# Side-chain replacements in a nanobody modelled against a PWWP domain

The starting design is a 112-residue nanobody (VHH) set against a PWWP domain-containing protein from Pancrustacea. All structures and binding effects described here come from computation rather than measurement, and they may be mistaken.

Target sequence: MTEGYKLGDLVWAKMKGFSPWPGRVSIPTPELKHPKKGMSVQCIYFFGTNNYAWIEEHNIKPYQEHKEQLIKSSKSAAFKEACNQIEDYIVHPEVR

Starting design: EVQLVESGGGLVQAGGSLRLSCVASGITDGLGHMAWYRQPPGNERDWVATILNSIKVYADSVKGRFTVSRDNAKNTLYLQMNSLEPEDTATYYCWDRSNRIWGQGTLVTVSS

Structure prediction before any mutation:
């Protein structure tokens, strides 16, 4: 049985107009307005771009389980940098 | 204040097994993101394994031989080391990202 997302979980998150992007489940900043009641969302911190957004849970996938496929989602420098940052986050404890 | 204390190191013959423990003491918000590192004699500290919630990731050199785990009730991180090789000789350290602290290390010596 699959559990829901927990704070700190590493994920791929999909926003309209972008490839799936590496991020982590995070606490929202005070400036980030919560969506309307009844939506199943998680606050996601996006590696590379260093921003936060509310993402519906159906647009989120666990990072490690989907890495092999999704790390190939884009060839852009920004995407590659984001992927480098999440991998550094896993290995180097002092990386944000 | 949080402190990490590693234990379980020692002398073991090649092919043998050891289980390292890292006991966290003090007030913590959890053991969500922790890692094992090792420092071979005369060398830099190298990453070994990370545990982040349910995710476990290993360095290529230890995959299939080492398993990281934790027992949140005991505030303890474990490293099960099987099929040990002389190249695994190092001081092993645990790291807790939530509190940004290192343990003081436990020495593992693998003889040929």

Residues are numbered sequentially along each chain, without an antibody numbering scheme. The nanobody covers two neighbouring parts of the target. One is the end of the chain, where the target's helical Tyr89, Ile90 and Val91 lead into a tail. The binder's His33 lies against Tyr89, Trp47 against Val91, and Thr50 and Val57 against Ile90, while Tyr37, Trp95 and Trp102 gather around the target's Pro93. Hydrogen bonds run to the target's backbone from the binder's Tyr37 (to Val91), Thr50 (to Ile90) and Arg97 (to Pro93 and Val95). Arg97 also leans on Tyr89.

The other part is a short strand and its adjacent loops, met by the binder's CDR2. Here Leu52 and Ile55 touch the target's Leu10, Ile55 also reaches Gln64, and Asn53 forms hydrogen bonds with Asp9 and the backbone of Leu7. Every replacement below is in the binder, and each variant is built on and compared with the best design so far.

(1) The variant combining p.Thr50Met and p.Asn53Val is predicted to bind more weakly. Both original CDR2 residues form hydrogen bonds, Thr50 with the backbone of the target's Ile90 and Asn53 with its Leu7 and Asp9. Neither new side chain can stand in for those polar groups, which plausibly explains the loss. The variant has no reliable placement on the target, and the effects of the two replacements cannot be separated.

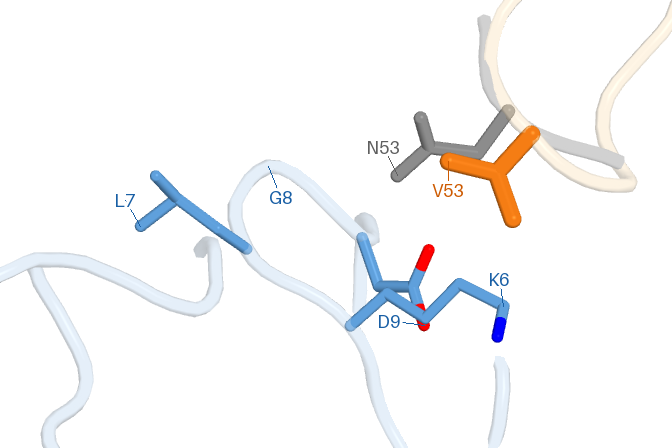
The p.Asn53Val replacement, laid onto the earlier design's pose near target Leu7 and Asp9, with the old side chain in gray, the new one in orange and target residues in blue. Dashes in these pictures mark polar contacts in a single prediction; only those that persist from model to model count as bonds in the text.

(2) Together, p.Thr50Val and p.Trp95Tyr are predicted to be deleterious. Valine keeps the shape of threonine but lacks the hydroxyl that can bond to the backbone of the target's Ile90. In CDR3, tyrosine offers a smaller ring than tryptophan to the target's Pro93. Either change could be responsible, and the modelled complex is too uncertain to show new contacts.

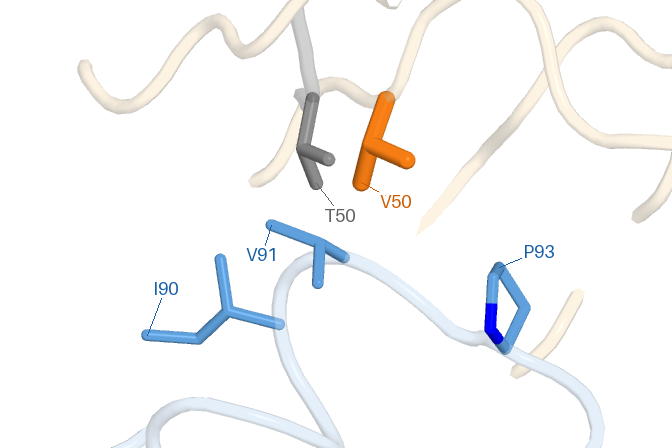
The p.Thr50Val replacement with target Ile90, Val91 and Pro93.

(3) Weaker binding is also predicted for p.Thr50Leu with p.Val57Asn. Both original residues rest on the target's Ile90. Leucine adds bulk and removes a hydroxyl, while asparagine puts an amide where a hydrocarbon met that nonpolar side chain. The pair may therefore fit Ile90 less well, although no dependable pose emerges and neither replacement is tested alone.

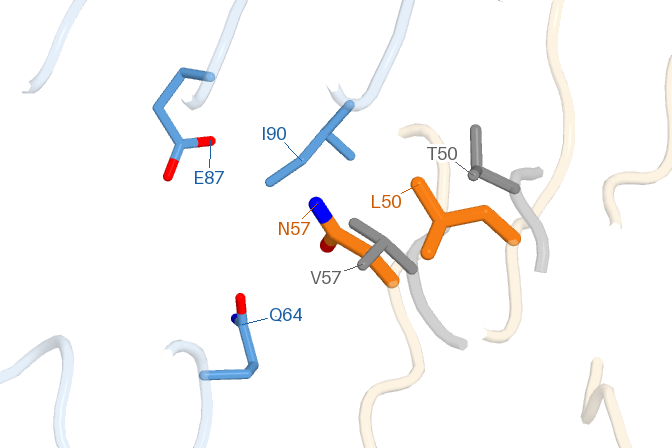
The p.Thr50Leu and p.Val57Asn replacements with target Gln64, Glu87 and Ile90.

(4) On its own, p.Asn53Asp is predicted to be deleterious. Aspartate is close to asparagine in size, but it cannot donate a side-chain hydrogen bond and it brings a negative charge towards the target's Asp9. The variant's position is unresolved, so the reasonable inference from the old contacts is that Leu7 and Asp9 are better served by a neutral amide.

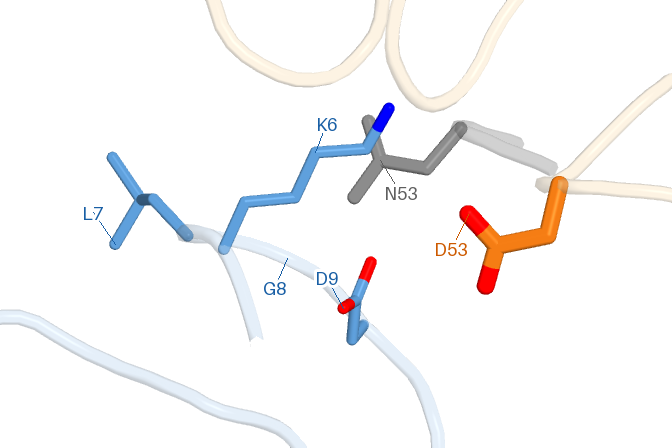
The p.Asn53Asp replacement beside target Leu7, Gly8 and Asp9.

(5) The p.Asn53Gly variant is predicted to bind more weakly, and it too lacks a trustworthy pose. Glycine introduces neither charge nor bulk, but it removes the amide that faced the target's Leu7 and Asp9 and may loosen the loop. This suggests that Asn53 makes a real contribution in the model. The starting design remains the best design so far.

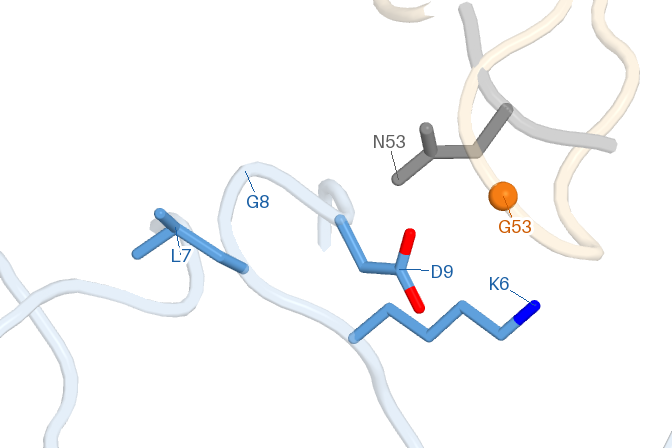
The p.Asn53Gly replacement near the target stretch from Lys6 to Asp9.

(6) The replacement p.Leu52Tyr is predicted to be beneficial. Leucine touched the target's Leu10, whereas the broader tyrosine ring covers both Leu10 and Asp9. The rest of the interface adjusts. The binder's His33 moves from Tyr89 to Leu10, Trp47 gains contact with Ile90, and Asn53 adds a hydrogen bond to the backbone of Gly4, while Thr50 loses its hold on Ile90. Wider coverage of the strand appears to outweigh what is lost on the helix, and Tyr52 is carried forward.

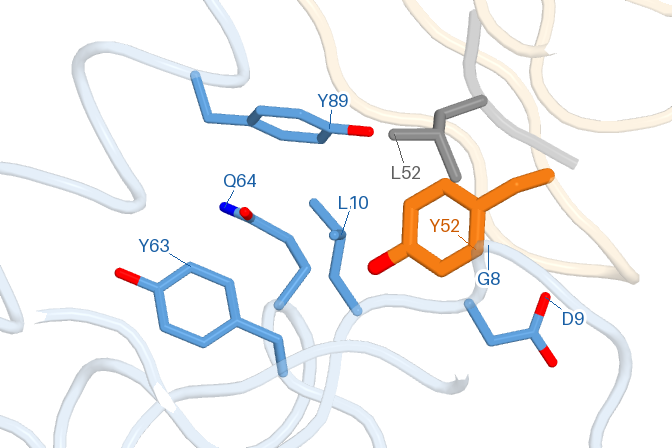
The p.Leu52Tyr replacement with target Asp9, Leu10 and surrounding residues.

(7) Combining p.Gly32Ile with p.Arg97Lys is predicted to be strongly deleterious. Gly32, in CDR1, has no lasting contact with the target, but a branched side chain there could crowd its neighbours or alter the loop. Arg97, in CDR3, lies against the target's Tyr89 and Pro93 and bonds to the backbone of Tyr89, His92, Pro93 and Val95. Lysine keeps its charge with a smaller head group. With no credible pose, this variant alone cannot show which replacement matters.

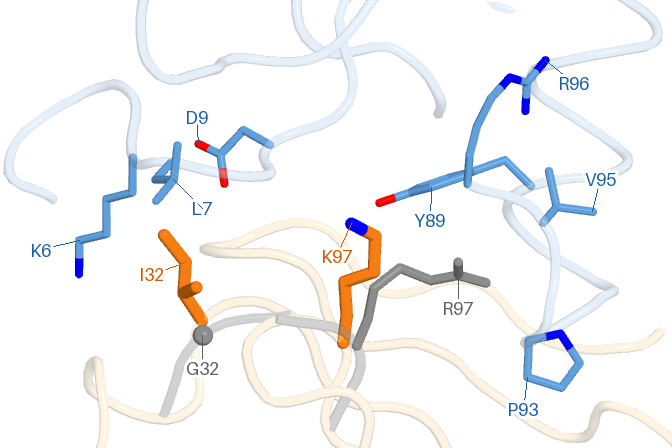
The p.Gly32Ile and p.Arg97Lys replacements, laid onto the earlier design's pose, with target residues including Leu7, Asp9, Tyr89 and Pro93.

(8) The variant with p.Tyr52Val and p.Arg97Lys is predicted to bind more tightly. Val52 gives up the target's Asp9 but still touches Leu10. Lys97 stays against Tyr89 and keeps the backbone bonds to His92, Pro93 and Val95, losing only the bond to Tyr89 and the packing against Pro93. The binder's His33 returns from Leu10 to Tyr89, Thr50 regains Ile90, and Asn53 releases Gly4. Restored contact with the helix may explain the gain, but neither replacement can take sole credit, and both are kept. Since lysine is accommodated here, Ile32 becomes the likelier source of trouble in variant 7.

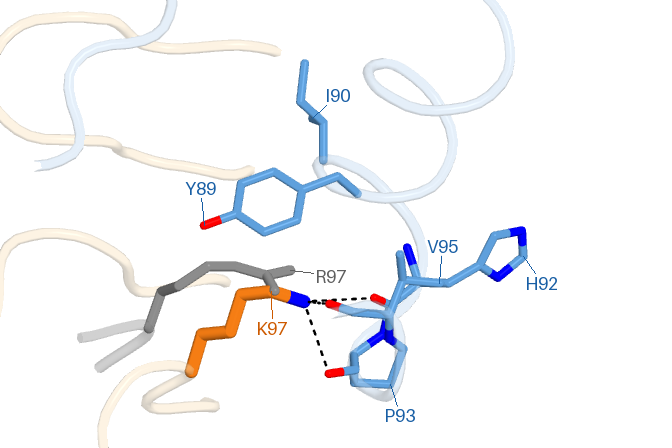
The p.Arg97Lys replacement with target Tyr89, His92, Pro93 and Val95.

(9) Much weaker binding is predicted for p.Val57Thr. Val57 now sits against the target's Gln64 as well as Ile90. Threonine exchanges a methyl group for a hydroxyl, which may sacrifice nonpolar contact while being too short to find a hydrogen-bond partner. The variant cannot be placed with confidence, and the old contacts do not fully account for so large an effect.

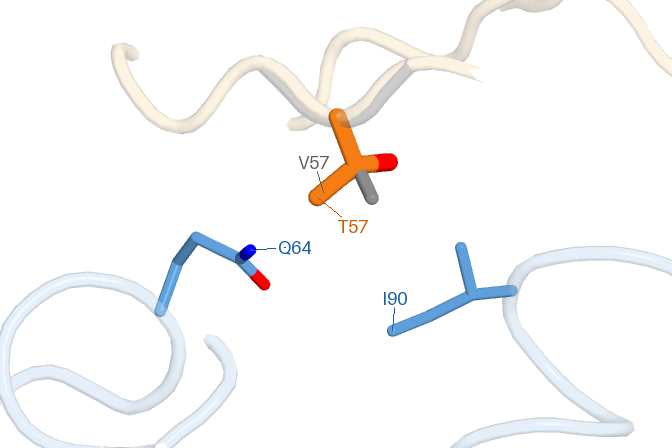
The p.Val57Thr replacement, laid onto the earlier design's pose beside target Gln64 and Ile90.

(10) The replacement p.Val52His is predicted to be highly deleterious. Valine supplies a hydrocarbon surface to the target's Leu10, and the histidine variant has no well-defined pose. Size alone is an unlikely explanation, because the larger tyrosine was accepted in variant 6. More probably, the polar imidazole ring is a poor partner for leucine.

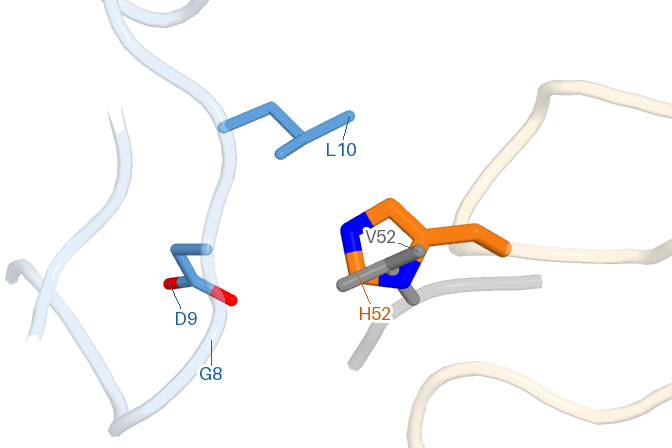
The p.Val52His replacement near target Gly8, Asp9 and Leu10.

(11) With p.Val52Gln, the design is again predicted to bind far more weakly. A flexible amide takes the place of the nonpolar contact with the target's Leu10, and the arrangement of the complex becomes uncertain. Taken together, the results at position 52 suggest a need for a substantial hydrophobic surface, which leucine, valine and the tyrosine ring all provide.

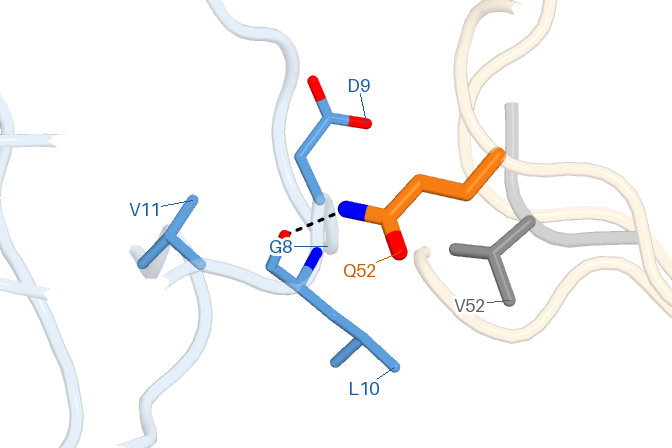
The p.Val52Gln replacement beside the target stretch from Gly8 to Val11.

(12) The effect of p.Lys97Gly is predicted to be severely deleterious. Lysine lays its chain against the target's Tyr89 and bonds to the backbone of His92, Pro93 and Val95. Glycine has no side chain for either role, and no convincing pose remains. A long, positively charged donor seems well suited to the backbone carbonyls at the end of the target's helix.

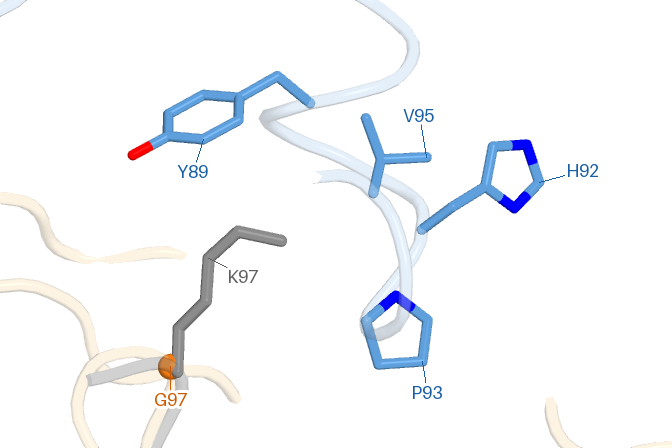
The p.Lys97Gly replacement, laid onto the earlier design's pose with target Tyr89, His92, Pro93 and Val95.

(13) The p.Trp95Ser variant is predicted to bind much more weakly. The binder's Trp95 presses against the target's Pro93, and proline rings generally pair well with aromatic faces. Serine is small and polar, so it probably leaves part of that cradle empty. The variant's own contacts cannot be established.

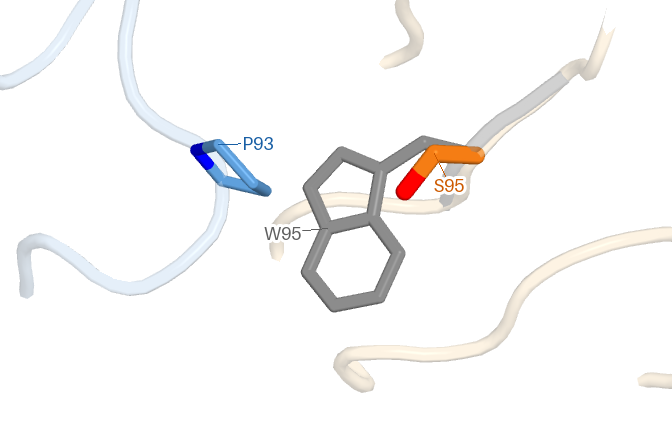
The p.Trp95Ser replacement, laid onto the earlier design's pose next to target Pro93.

(14) Reversing a charge with p.Arg100Asp is predicted to be strongly deleterious. In the best design so far, this CDR3 arginine bonds to the backbone of the target's Pro93 and touches its Arg96, despite their like charges. Aspartate would remove that repulsion, but it is shorter and cannot donate the hydrogen bond. The variant has no secure pose, and reach and backbone bonding seem to matter more here than matching charges.

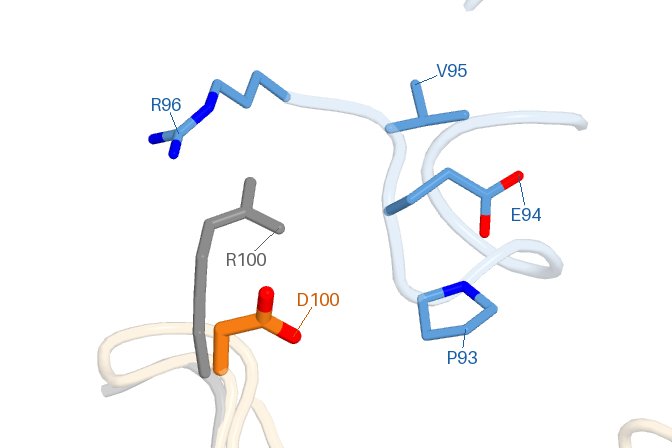
The p.Arg100Asp replacement, laid onto the earlier design's pose near target Pro93, Glu94, Val95 and Arg96.

(15) Weaker binding is predicted for p.Ile55Pro. By this stage Ile55 has no persistent contact with the target, and proline makes none either. The only contact change is a gain, between the binder's Tyr37 and the target's Val91, so the contacts do not explain the result. Proline may distort CDR2 at this position.

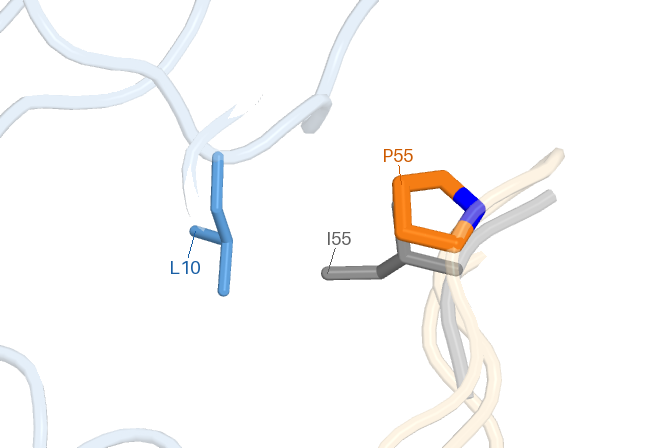
The p.Ile55Pro replacement near target Leu10.

(16) The replacement p.Asn53Arg is predicted to weaken binding greatly. Arginine might seem a natural partner for the target's Asp9, but the variant finds no reliable pose. It is much longer than asparagine and may be unable to meet both Asp9 and the backbone of Leu7. As in variants 4 and 5, the compact amide appears to be the better fit, and variant 8 remains the best design so far.

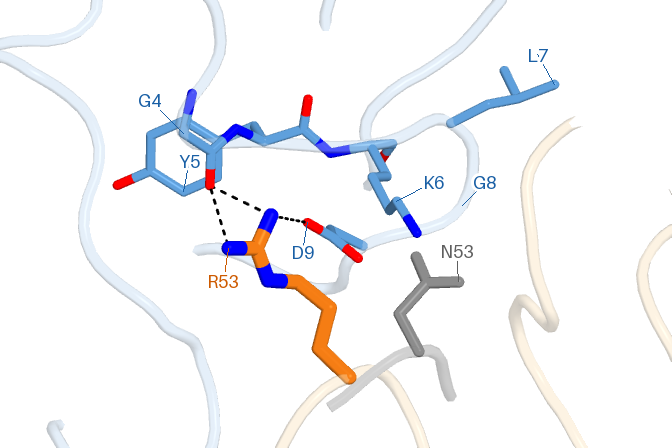
The p.Asn53Arg replacement beside the target stretch from Gly4 to Asp9.

(17) The p.Val57His variant is predicted to bind much more tightly. Histidine preserves valine's contacts with the target's Gln64 and Ile90 and adds a hydrogen bond to Gln64. The binder's Ile55 also comes back against Gln64. The ring seems to suit a site that is partly polar and partly nonpolar, offering a flat surface for packing and a nitrogen with the reach that threonine's hydroxyl may have lacked. His57 is retained.

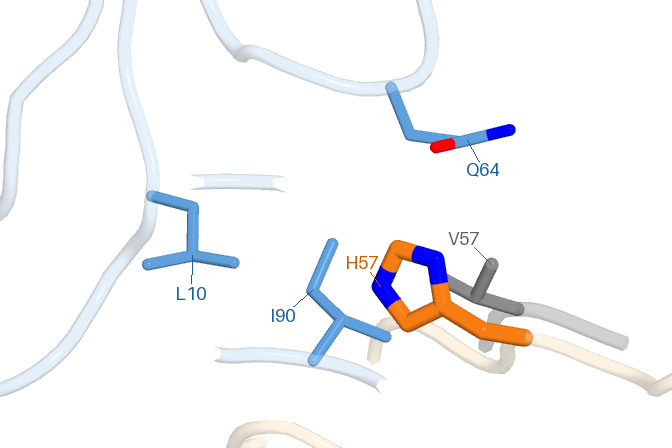
The p.Val57His replacement with target Leu10, Gln64 and Ile90.

(18) The replacement p.Lys56Pro is predicted to be beneficial. Lys56, in CDR2, makes no sustained contact with the target, and proline only grazes its Gln64, so direct contact explains little. Proline may instead steady the backbone between the binder's Ile55 and His57. The contrast with variant 15 suggests that its effect depends closely on where it falls. Pro56 is kept.

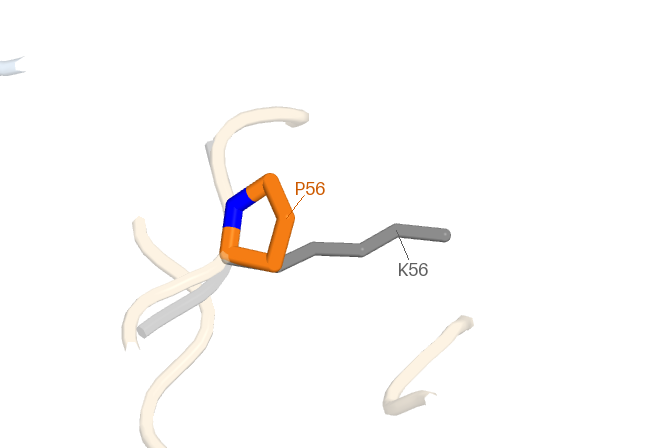
The p.Lys56Pro replacement, with no target residue close enough to be drawn.

Variant 18 is the best design overall and is predicted to bind much more tightly than the starting design, with a confidently modelled interface. It differs from the start by p.Leu52Val, p.Lys56Pro, p.Val57His and p.Arg97Lys.

Final design: EVQLVESGGGLVQAGGSLRLSCVASGITDGLGHMAWYRQPPGNERDWVATIVNSIPHYADSVKGRFTVSRDNAKNTLYLQMNSLEPEDTATYYCWDKSNRIWGQGTLVTVSS

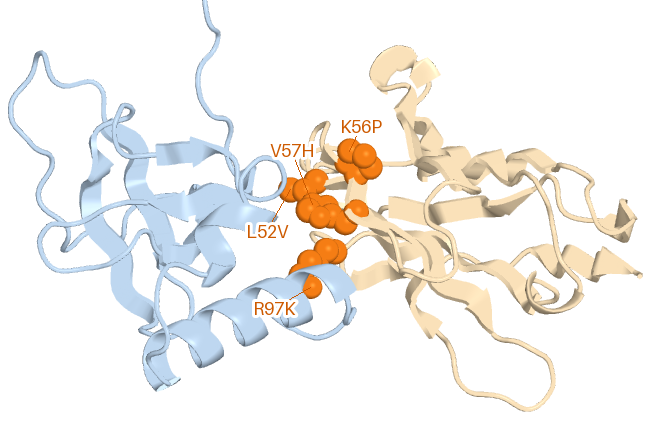
The whole final complex, with the target in pale blue, the binder in pale orange and the side chains that differ from the start as orange spheres.

The predictions favor a binder that combines nonpolar packing with well-placed hydrogen bonds along the target's helix and tail. Pro93 is surrounded by the aromatic Tyr37, Trp95 and Trp102, with Tyr37 also bonding to the backbone of Val91. Trp47 covers Ile90 and Val91, and His33 meets Tyr89. The tail's backbone calls for a long, positively charged donor at binder position 97, either lysine or arginine. Threonine is the best-supported choice at position 50, although its alternatives appear only in paired replacements.

In CDR2, the predictions favor a hydrophobic side chain at 52 for the target's Leu10, asparagine at 53 for Leu7 and Asp9, and histidine at 57 to span Gln64 and Ile90, with isoleucine at 55 and proline at 56 alongside. They argue against histidine or glutamine at 52, charged residues or glycine at 53, proline at 55, threonine at 57, serine at 95, glycine at 97 and aspartate at 100, and less certainly against isoleucine at 32. At both Asp9 and Arg96 of the target, simply supplying the opposite charge is predicted to do worse than keeping the existing hydrogen-bond donor.